Substitutions in a minibinder against a DUF985 protein

The target is a DUF985 domain-containing protein from Actinomycetota.

Target sequence: MANLGDLTAAQVIDRLGLEYLNGEGVWIKLIWRSNAGNAIFAMLTRDDYSALHRLMEDELWTHVAGSSIDMLLLHPGGRSETTRIGPGLDDSAYALVPAGSWQGSSTGGDWALVTCALAPPFSGLELADGSTDLTAWHHSAARISELIRG

The starting binder has 73 residues: SSSDDDEESRAEVEFFVAIMFSYFLPAIKQGKTAEEALRNIRRDLDGLRLPQENKDEIFKEVKELAEEWARQQ

A model of the two together, with the target as the first chain:
């Protein structure tokens, strides 16, 4: 039986109408938006990543199809954590990203598809770059360097 | 209905205005002029497969936000 997992990244992009966000580096489609919140599809590919960024809203990631995602979270006050979102028995099916925490993600497989839901609705993002002070999270420096643009 | 299409179109415009304007201030911090930042945003927006009228409205609103920001400097 055919399912989304059988498709190439390009086929998923075309089927779902995903659009590439050049700054963050993910493919997205708006599912829904109102005054209460919004949700998107988001797809990561092996040759790119969801660049380290933070939001003003809580964000719930839920795995839909494809490979696992390795997410880095950098919380205010210096605490960091990693989580793997995916279909496996040792994966989490979801991750909650608190407002104000830096987040960055990548996949080791060809592609990974999630939904991302926000409440209240998305109002903008802050991308980390070379001028961003991330010294509170020095123990995560190697992973940070994999997820930062410029 | 036409009012449902308007609501969906408005939601899409609002979402992408927030995304595209998120790129404006970082470009300024990197040394680009407001005109350069807006040209880059227009180019990225033109590459999306959204309806042209939505892309035009998104750019108009991003430009208005950028101009308001500039007046406050």
């Amino acid at each position: 039986m055919a399912n989304l997992g059988d498709l190439t990244a390009a086929q998923v992009i075309d089927r779902l109408g995903l659009e590439y966000l050049n700054g963050e580096g993910v493919w997205i489609k708006l599912i829904w938006r109102s005054n209460a919140g919004n949700a998107i599809f988001a797809m990561l590919t092996r040759d790119d990543y969801s660049a380290l960024h933070r939001l003003m809203e809580d964000e719930l990631w839920t795995h839909v199809a494809g490979s696992s995602i390795d997410m880095l979270l950098l919380h205010p006050g210096g605490r960091s954590e990693t989580t793997r979102i995916g279909p496996g028995l040792d994966d989490s099916a979801y991750a909650l990203v608190p407002a104000g925490s830096w987040q960055g993600s990548s996949t080791g497989g060809d592609w990974a598809l999630v939904t991302c839901a926000l409440a209240p609705p998305f109002s903008g993002l802050e991308l980390a770059d070379g001028s961003t002070d991330l010294t509170a999270w020095h123990h995560s420096a190697a992973r940070i360097s994999e997820l930062i643009r410029g | 209905s036409s009012s449902d299409d308007d609501e969906e179109s408005r939601a899409e415009v609002e979402f992408f205005v927030a995304i595209m304007f998120s790129y404006f201030l970082p470009a300024i911090k990197q040394g680009k002029t407001a005109e350069e930042a807006l040209r880059n945003i227009r180019r990225d927006l033109d590459g999306l497969r959204l309806p042209q009228e939505n892309k035009d409205e998104i750019f108009k609103e991003v430009k208005e936000l950028a101009e308001e920001w500039a007046r406050q400097q």

The site spans several strands and loops. The binder's first helix lies across hydrophobic target residues L21, I28, L30, I40 and F122, with target R33 alongside, while a binder loop reaches target E19. All structures and outcomes here are computed predictions of the interface, not measurements. Each design is compared with the baseline, the best design so far.

1. The substitutions A11D, S22R and L50F seem to hurt predicted binding badly. No reliable complex emerges. In the baseline, binder S22 hydrogen-bonds to the backbone of target L125, where arginine may be too bulky, although any of the three changes could be responsible.

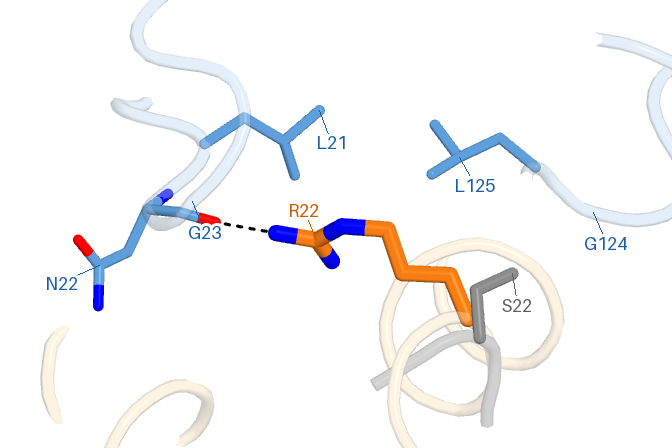
S22R near target G124 and L125, with the old side chain gray, the new one orange and target residues blue. In every panel, a dashed line is a polar contact in that particular model; only those that persist from model to model count as bonds in the text.

2. With E14D, V17T and I19L introduced, predicted affinity holds about steady. Binder D14 still meets target R33 but loses the salt bridge, which thus appears dispensable. Binder L19 keeps isoleucine's contacts with target L21 and F122, and position 17 stays off the interface.

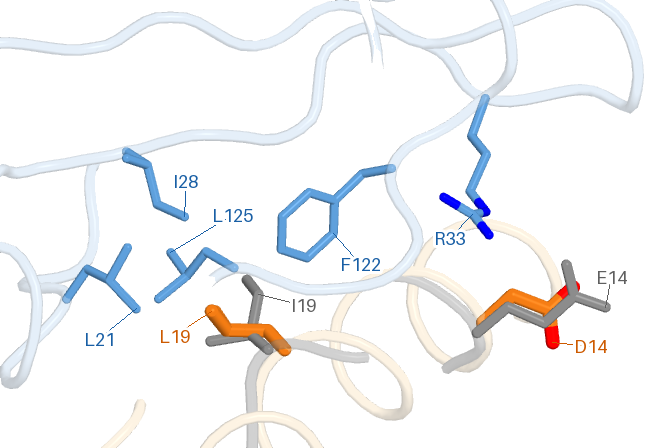
I19L and E14D with target L21, R33 and F122.

3. The binder receives F15H and I19V, and the computed outcome is little change. Binder H15 retains target L30 and F122 while giving up I28 and I40, and V19 still reaches target L21 and F122. A smaller ring and a shorter aliphatic chain apparently cover enough of this patch.

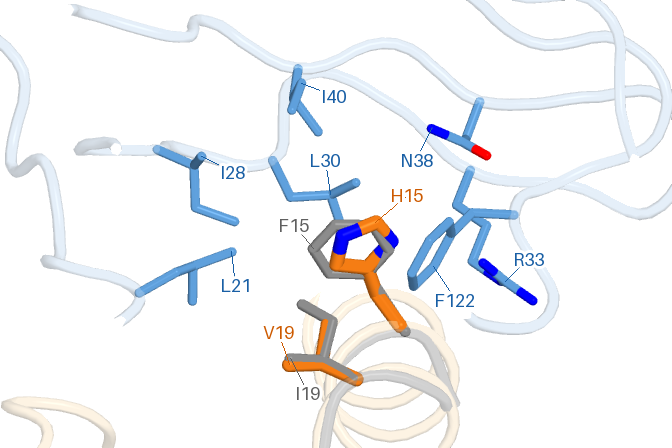
F15H and I19V with target L21, I28, L30, I40 and F122.

4. The I19L, D44V, L48H form is predicted to grip the target about as tightly. Binder L19 adds target L125, H48 hydrogen-bonds to target E19, and V44 makes no lasting contact. Binder Y23 trades target G23 and L127 for a hydrogen bond to the backbone of target N22, so gains and losses may cancel.

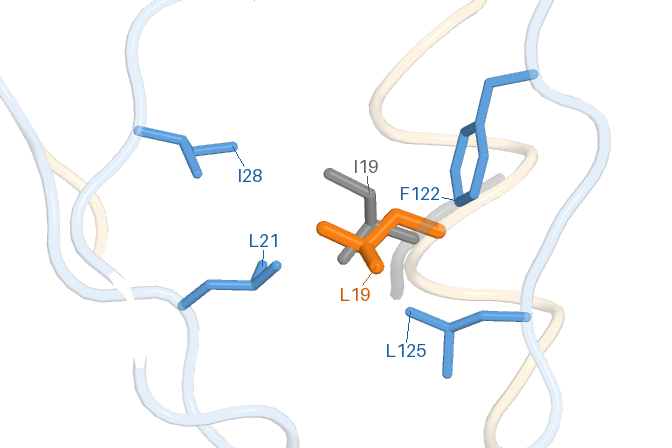
I19L among target L21, I28, F122 and L125.

5. I19L with Q30L makes the binder far inferior to the baseline in predicted binding. The complex cannot be modelled reliably. Since two earlier designs tolerate L19, suspicion falls on binder position 30, where leucine replaces a polar residue that grazes acidic target D129.

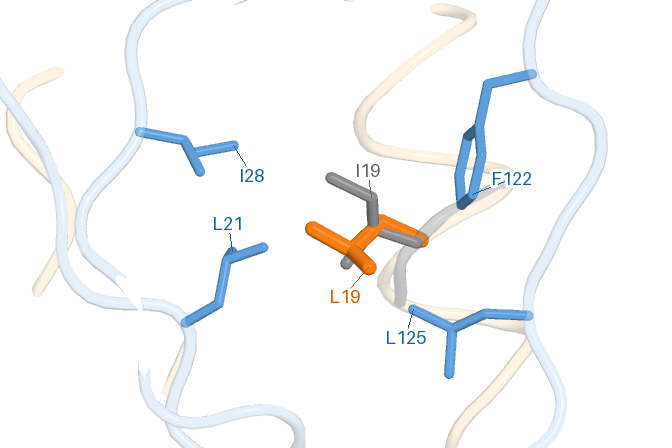
I19L, laid onto the earlier design's pose, near target L21 and F122.

6. A11I and E12Q seem not to matter much for predicted binding. Binder I11 rests against target R33 as alanine does, and Q12 loses only a faint contact with target L30. The extra bulk at position 11 finds no new partner.

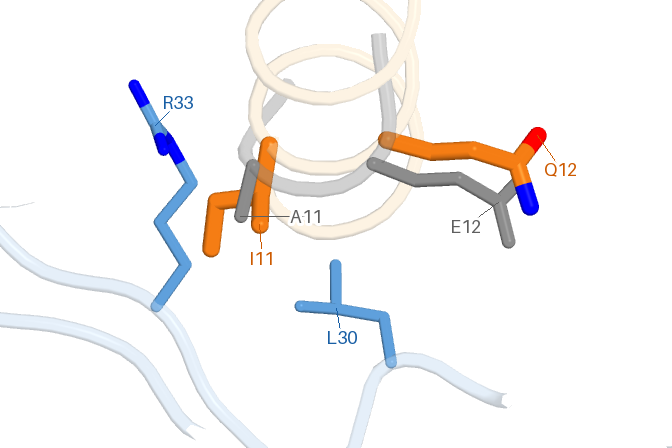
A11I and E12Q beside target L30 and R33.

7. With I19L and Q30R introduced, predicted affinity rises. Binder R30 turns a glancing contact with target D129 into a salt bridge, and L19 adds target L125, while binder L48 loosens from target E19. This design differs from design 5 only at position 30, suggesting that a positive charge suits that spot much better than leucine. Both substitutions enter the baseline.

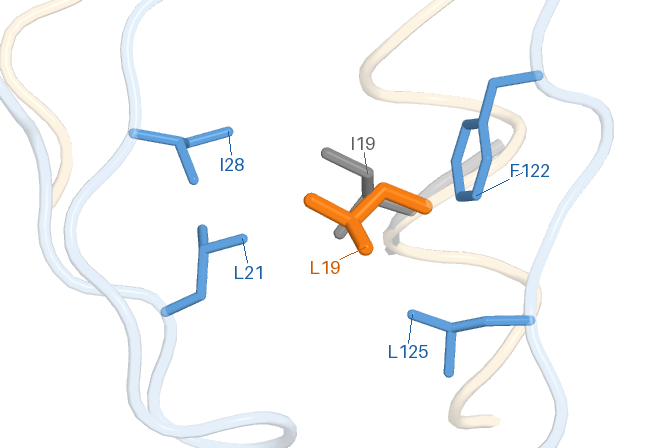
I19L with target L21, F122 and L125.

8. The next changes are F15T and F16M, and the computed outcome is a steep decline. Binder T15 hydrogen-bonds to target R33 but abandons I28, L30, I40 and F122, and M16 loses a light touch on target I28. A polar bond is probably poor compensation for uncovering so much hydrophobic surface.

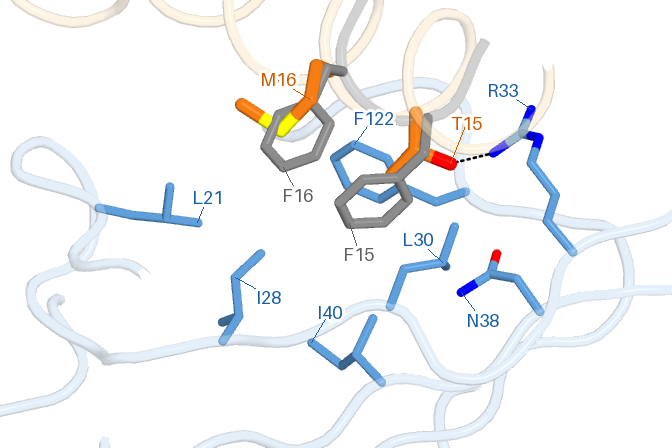
F15T and F16M with target I28, L30, R33, I40 and F122.

9. The F15L, L19Y, R30F form is predicted to grip far less tightly. The binder shifts, bringing its L15 to target L4, L16 and F41 and its Y19 to target I31 and W32. Binder F30 has no salt bridge to target D129. Reshaping both central hydrophobic residues may spoil the fit to the original patch.

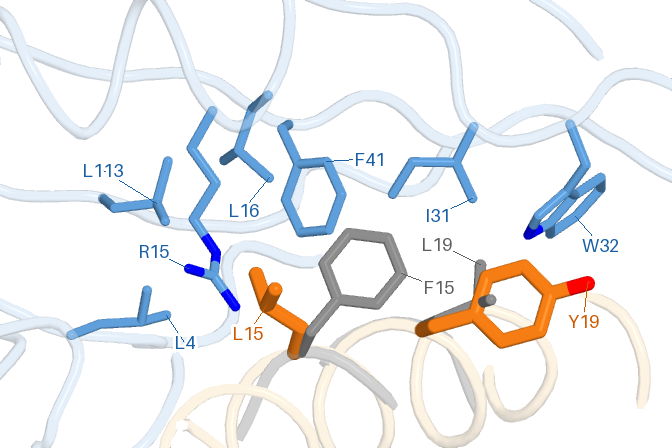
F15L and L19Y near target L4, L16, I31, W32 and F41, with the old binder laid onto the new pose.

10. E14G, D44T and R49K leave the binder well below the baseline in predicted binding. Binder K49 keeps its backbone hydrogen bond to target E19 but loses arginine's salt bridge there and its bond to the backbone of target L18. Lysine's charge alone apparently cannot reproduce arginine's bonding. Binder G14 also nearly leaves target R33 and may weaken the helix, while T44 stays out of contact.

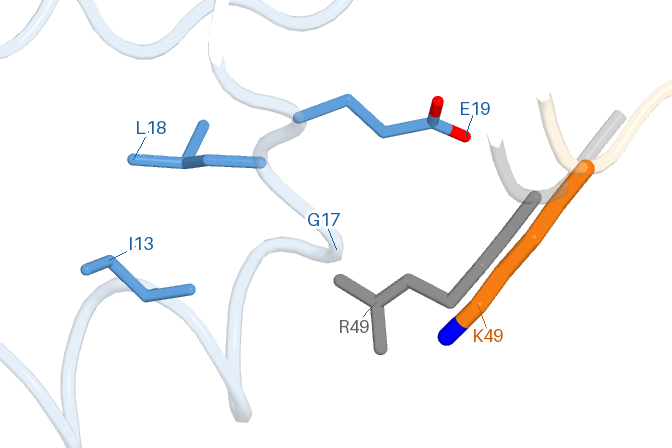
R49K beside target L18 and E19.

11. E12K, L19R and S22K seem to hurt predicted binding severely. No dependable pose results. Binder L19 normally nestles against target L21, F122 and L125, a plausibly costly place for a charge. As in design 1, a long basic residue also replaces binder S22.

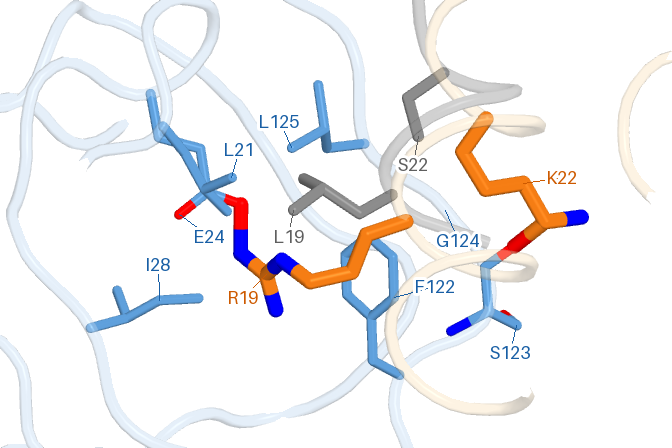
L19R and S22K near target L21, F122 and L125.

12. With E14L and L48G introduced, predicted affinity falls sharply. The binder's placement becomes uncertain. Leucine cannot pair with the charge of target R33, and glycine may loosen the binder loop beside target E19, but the two effects cannot be separated.

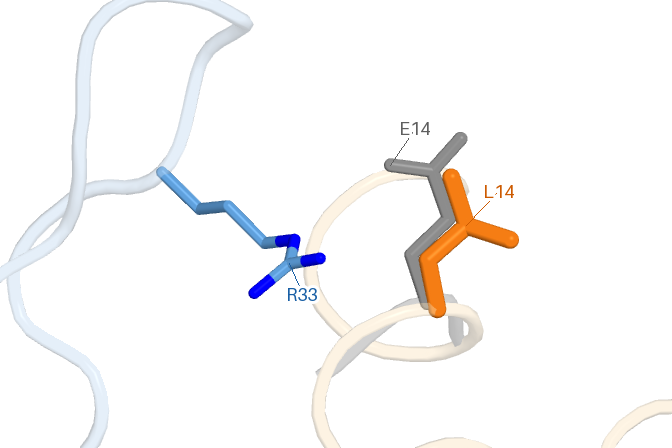
E14L, laid onto the earlier design's pose, beside target R33.

13. The binder receives E12L, F16M and A18S, and the computed outcome is a large decline. Binder S18 keeps alanine's contacts with target F122 and S123, and L12 still grazes target L30. Binder M16 slips off target I28 and A11 off target R33, but such modest changes do not explain the size of the drop.

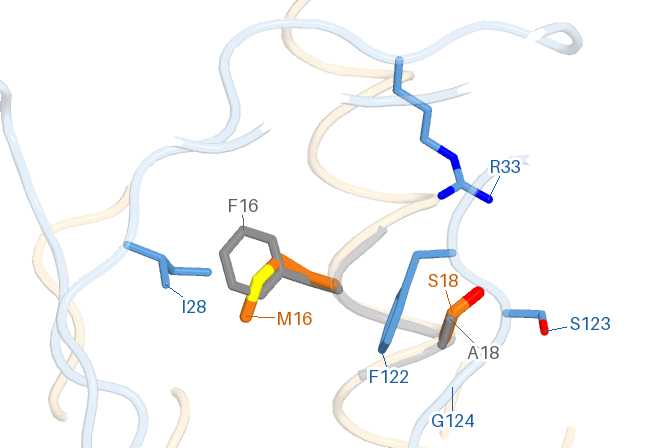
A18S and F16M with target I28, F122 and S123.

14. The A11R, F15L, L48I form is expected to grip much less tightly. It has no trustworthy pose. Arginine at binder position 11 could repel target R33, and leucine at 15 again removes the ring from the hydrophobic patch.

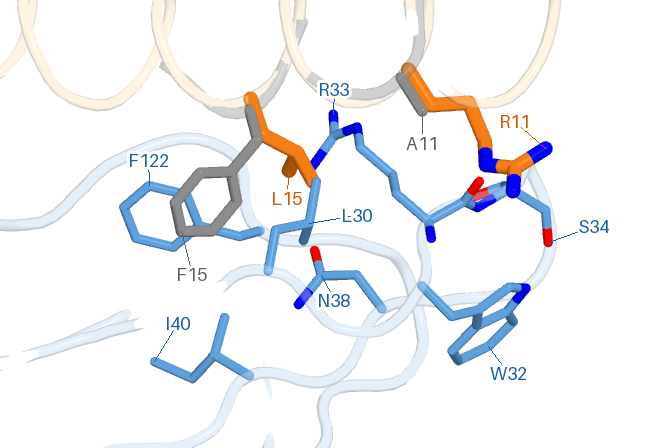
F15L and A11R, laid onto the earlier design's pose, near target L30, R33 and F122.

15. F15W, Y23F and R49V make the binder far inferior in predicted binding. Again no convincing complex forms. Tryptophan may crowd the space between target I28, L30, I40 and F122, and valine cannot form the salt bridge of binder R49 with target E19. Binder position 23, next to target L127, also loses its hydroxyl.

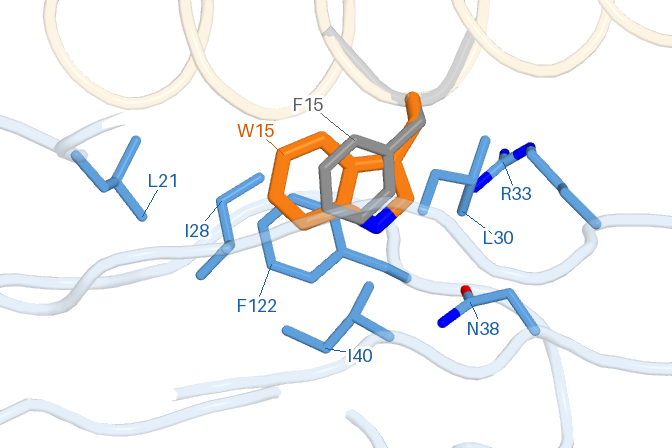
F15W among target I28, L30, I40 and F122.

16. E14D, A18P and L48R seem to help predicted binding. Where leucine makes only faint contact, binder R48 forms a salt bridge with target E19 and hydrogen-bonds to the backbone of target Y20. Binder P18 stays against target F122 and S123, and Y23 gains a bond to the backbone of target N22. Meanwhile, binder D14 gives up the salt bridge with target R33, L19 loses target L125, and R49 loses its bond to target L18. R48 is a plausible source of the gain, but no design isolates it. All three substitutions enter the baseline.

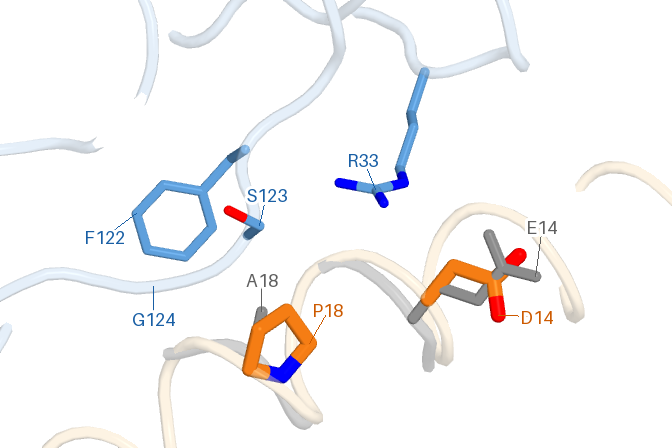
A18P and E14D with target R33, F122 and S123.

17. With D14W, L19I and R49N introduced, predicted affinity drops steeply. No pose can be assigned with confidence. Isoleucine at 19 merely restores the starting residue, so the likelier causes are bulky tryptophan beside target R33 or the shortened, neutral binder residue 49 beside target E19.

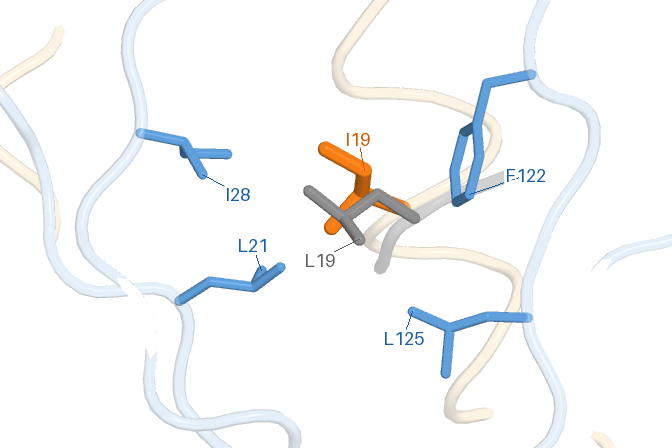
L19I near target L21 and F122.

18. The changes are E12N, L19V and I58M, and the computed outcome is a large decline. Binder V19 keeps target L21 and F122, N12 still brushes target L30, and M58 is off the interface. Binder Y23 loses target N22 and A11 loses target R33, though F15 and F16 gain contacts. Since design 3 tolerates V19, the cause remains unclear.

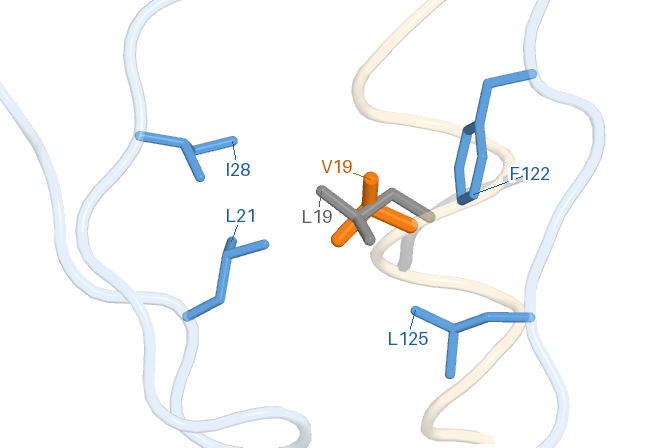
L19V with target L21 and F122.

The best overall is design 16, which carries E14D, A18P, I19L, Q30R and L48R and is predicted to bind far better than the start, with a confidently modelled interface.

Final sequence: SSSDDDEESRAEVDFFVPLMFSYFLPAIKRGKTAEEALRNIRRDLDGRRLPQENKDEIFKEVKELAEEWARQQ

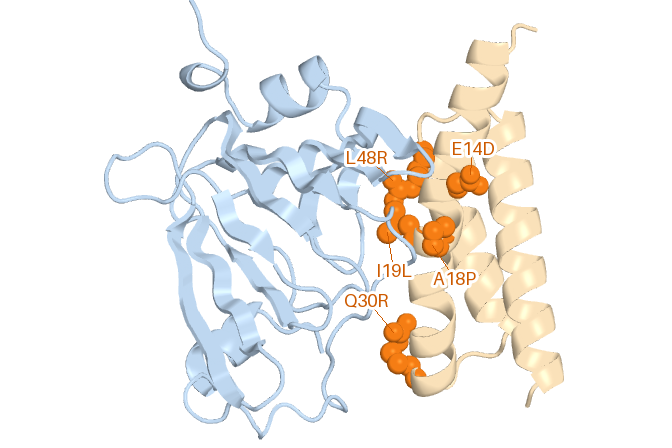
The final complex, with the target pale blue, the binder pale orange and side chains that differ from the start as orange spheres.

The predictions favor a hydrophobic center with polar contacts around it. Binder position 15 suits a moderately sized ring, phenylalanine or possibly histidine, over target L30 and F122. Position 19 suits an aliphatic residue against target L21 and F122, and position 18 accepts alanine or proline. Binder S22 and Y23 supply hydrogen bonds to the backbones of target L125 and N22, and D44 also bonds to target N22 in the final model.

At the edges, the predictions favor an acidic binder residue 14 beside target R33, and arginines at 48 and 49 beside target E19. Arginine is also preferred to leucine at binder position 30, although its salt bridge with target D129 is not among the final model's main contacts.

The predictions disfavor designs that remove or enlarge the ring at binder position 15, put arginine or tyrosine at 19, place long basic residues at 22, remove the acid at 14, or replace F16 or R49. Each of these changes comes bundled with others, so they are cautions rather than established individual effects.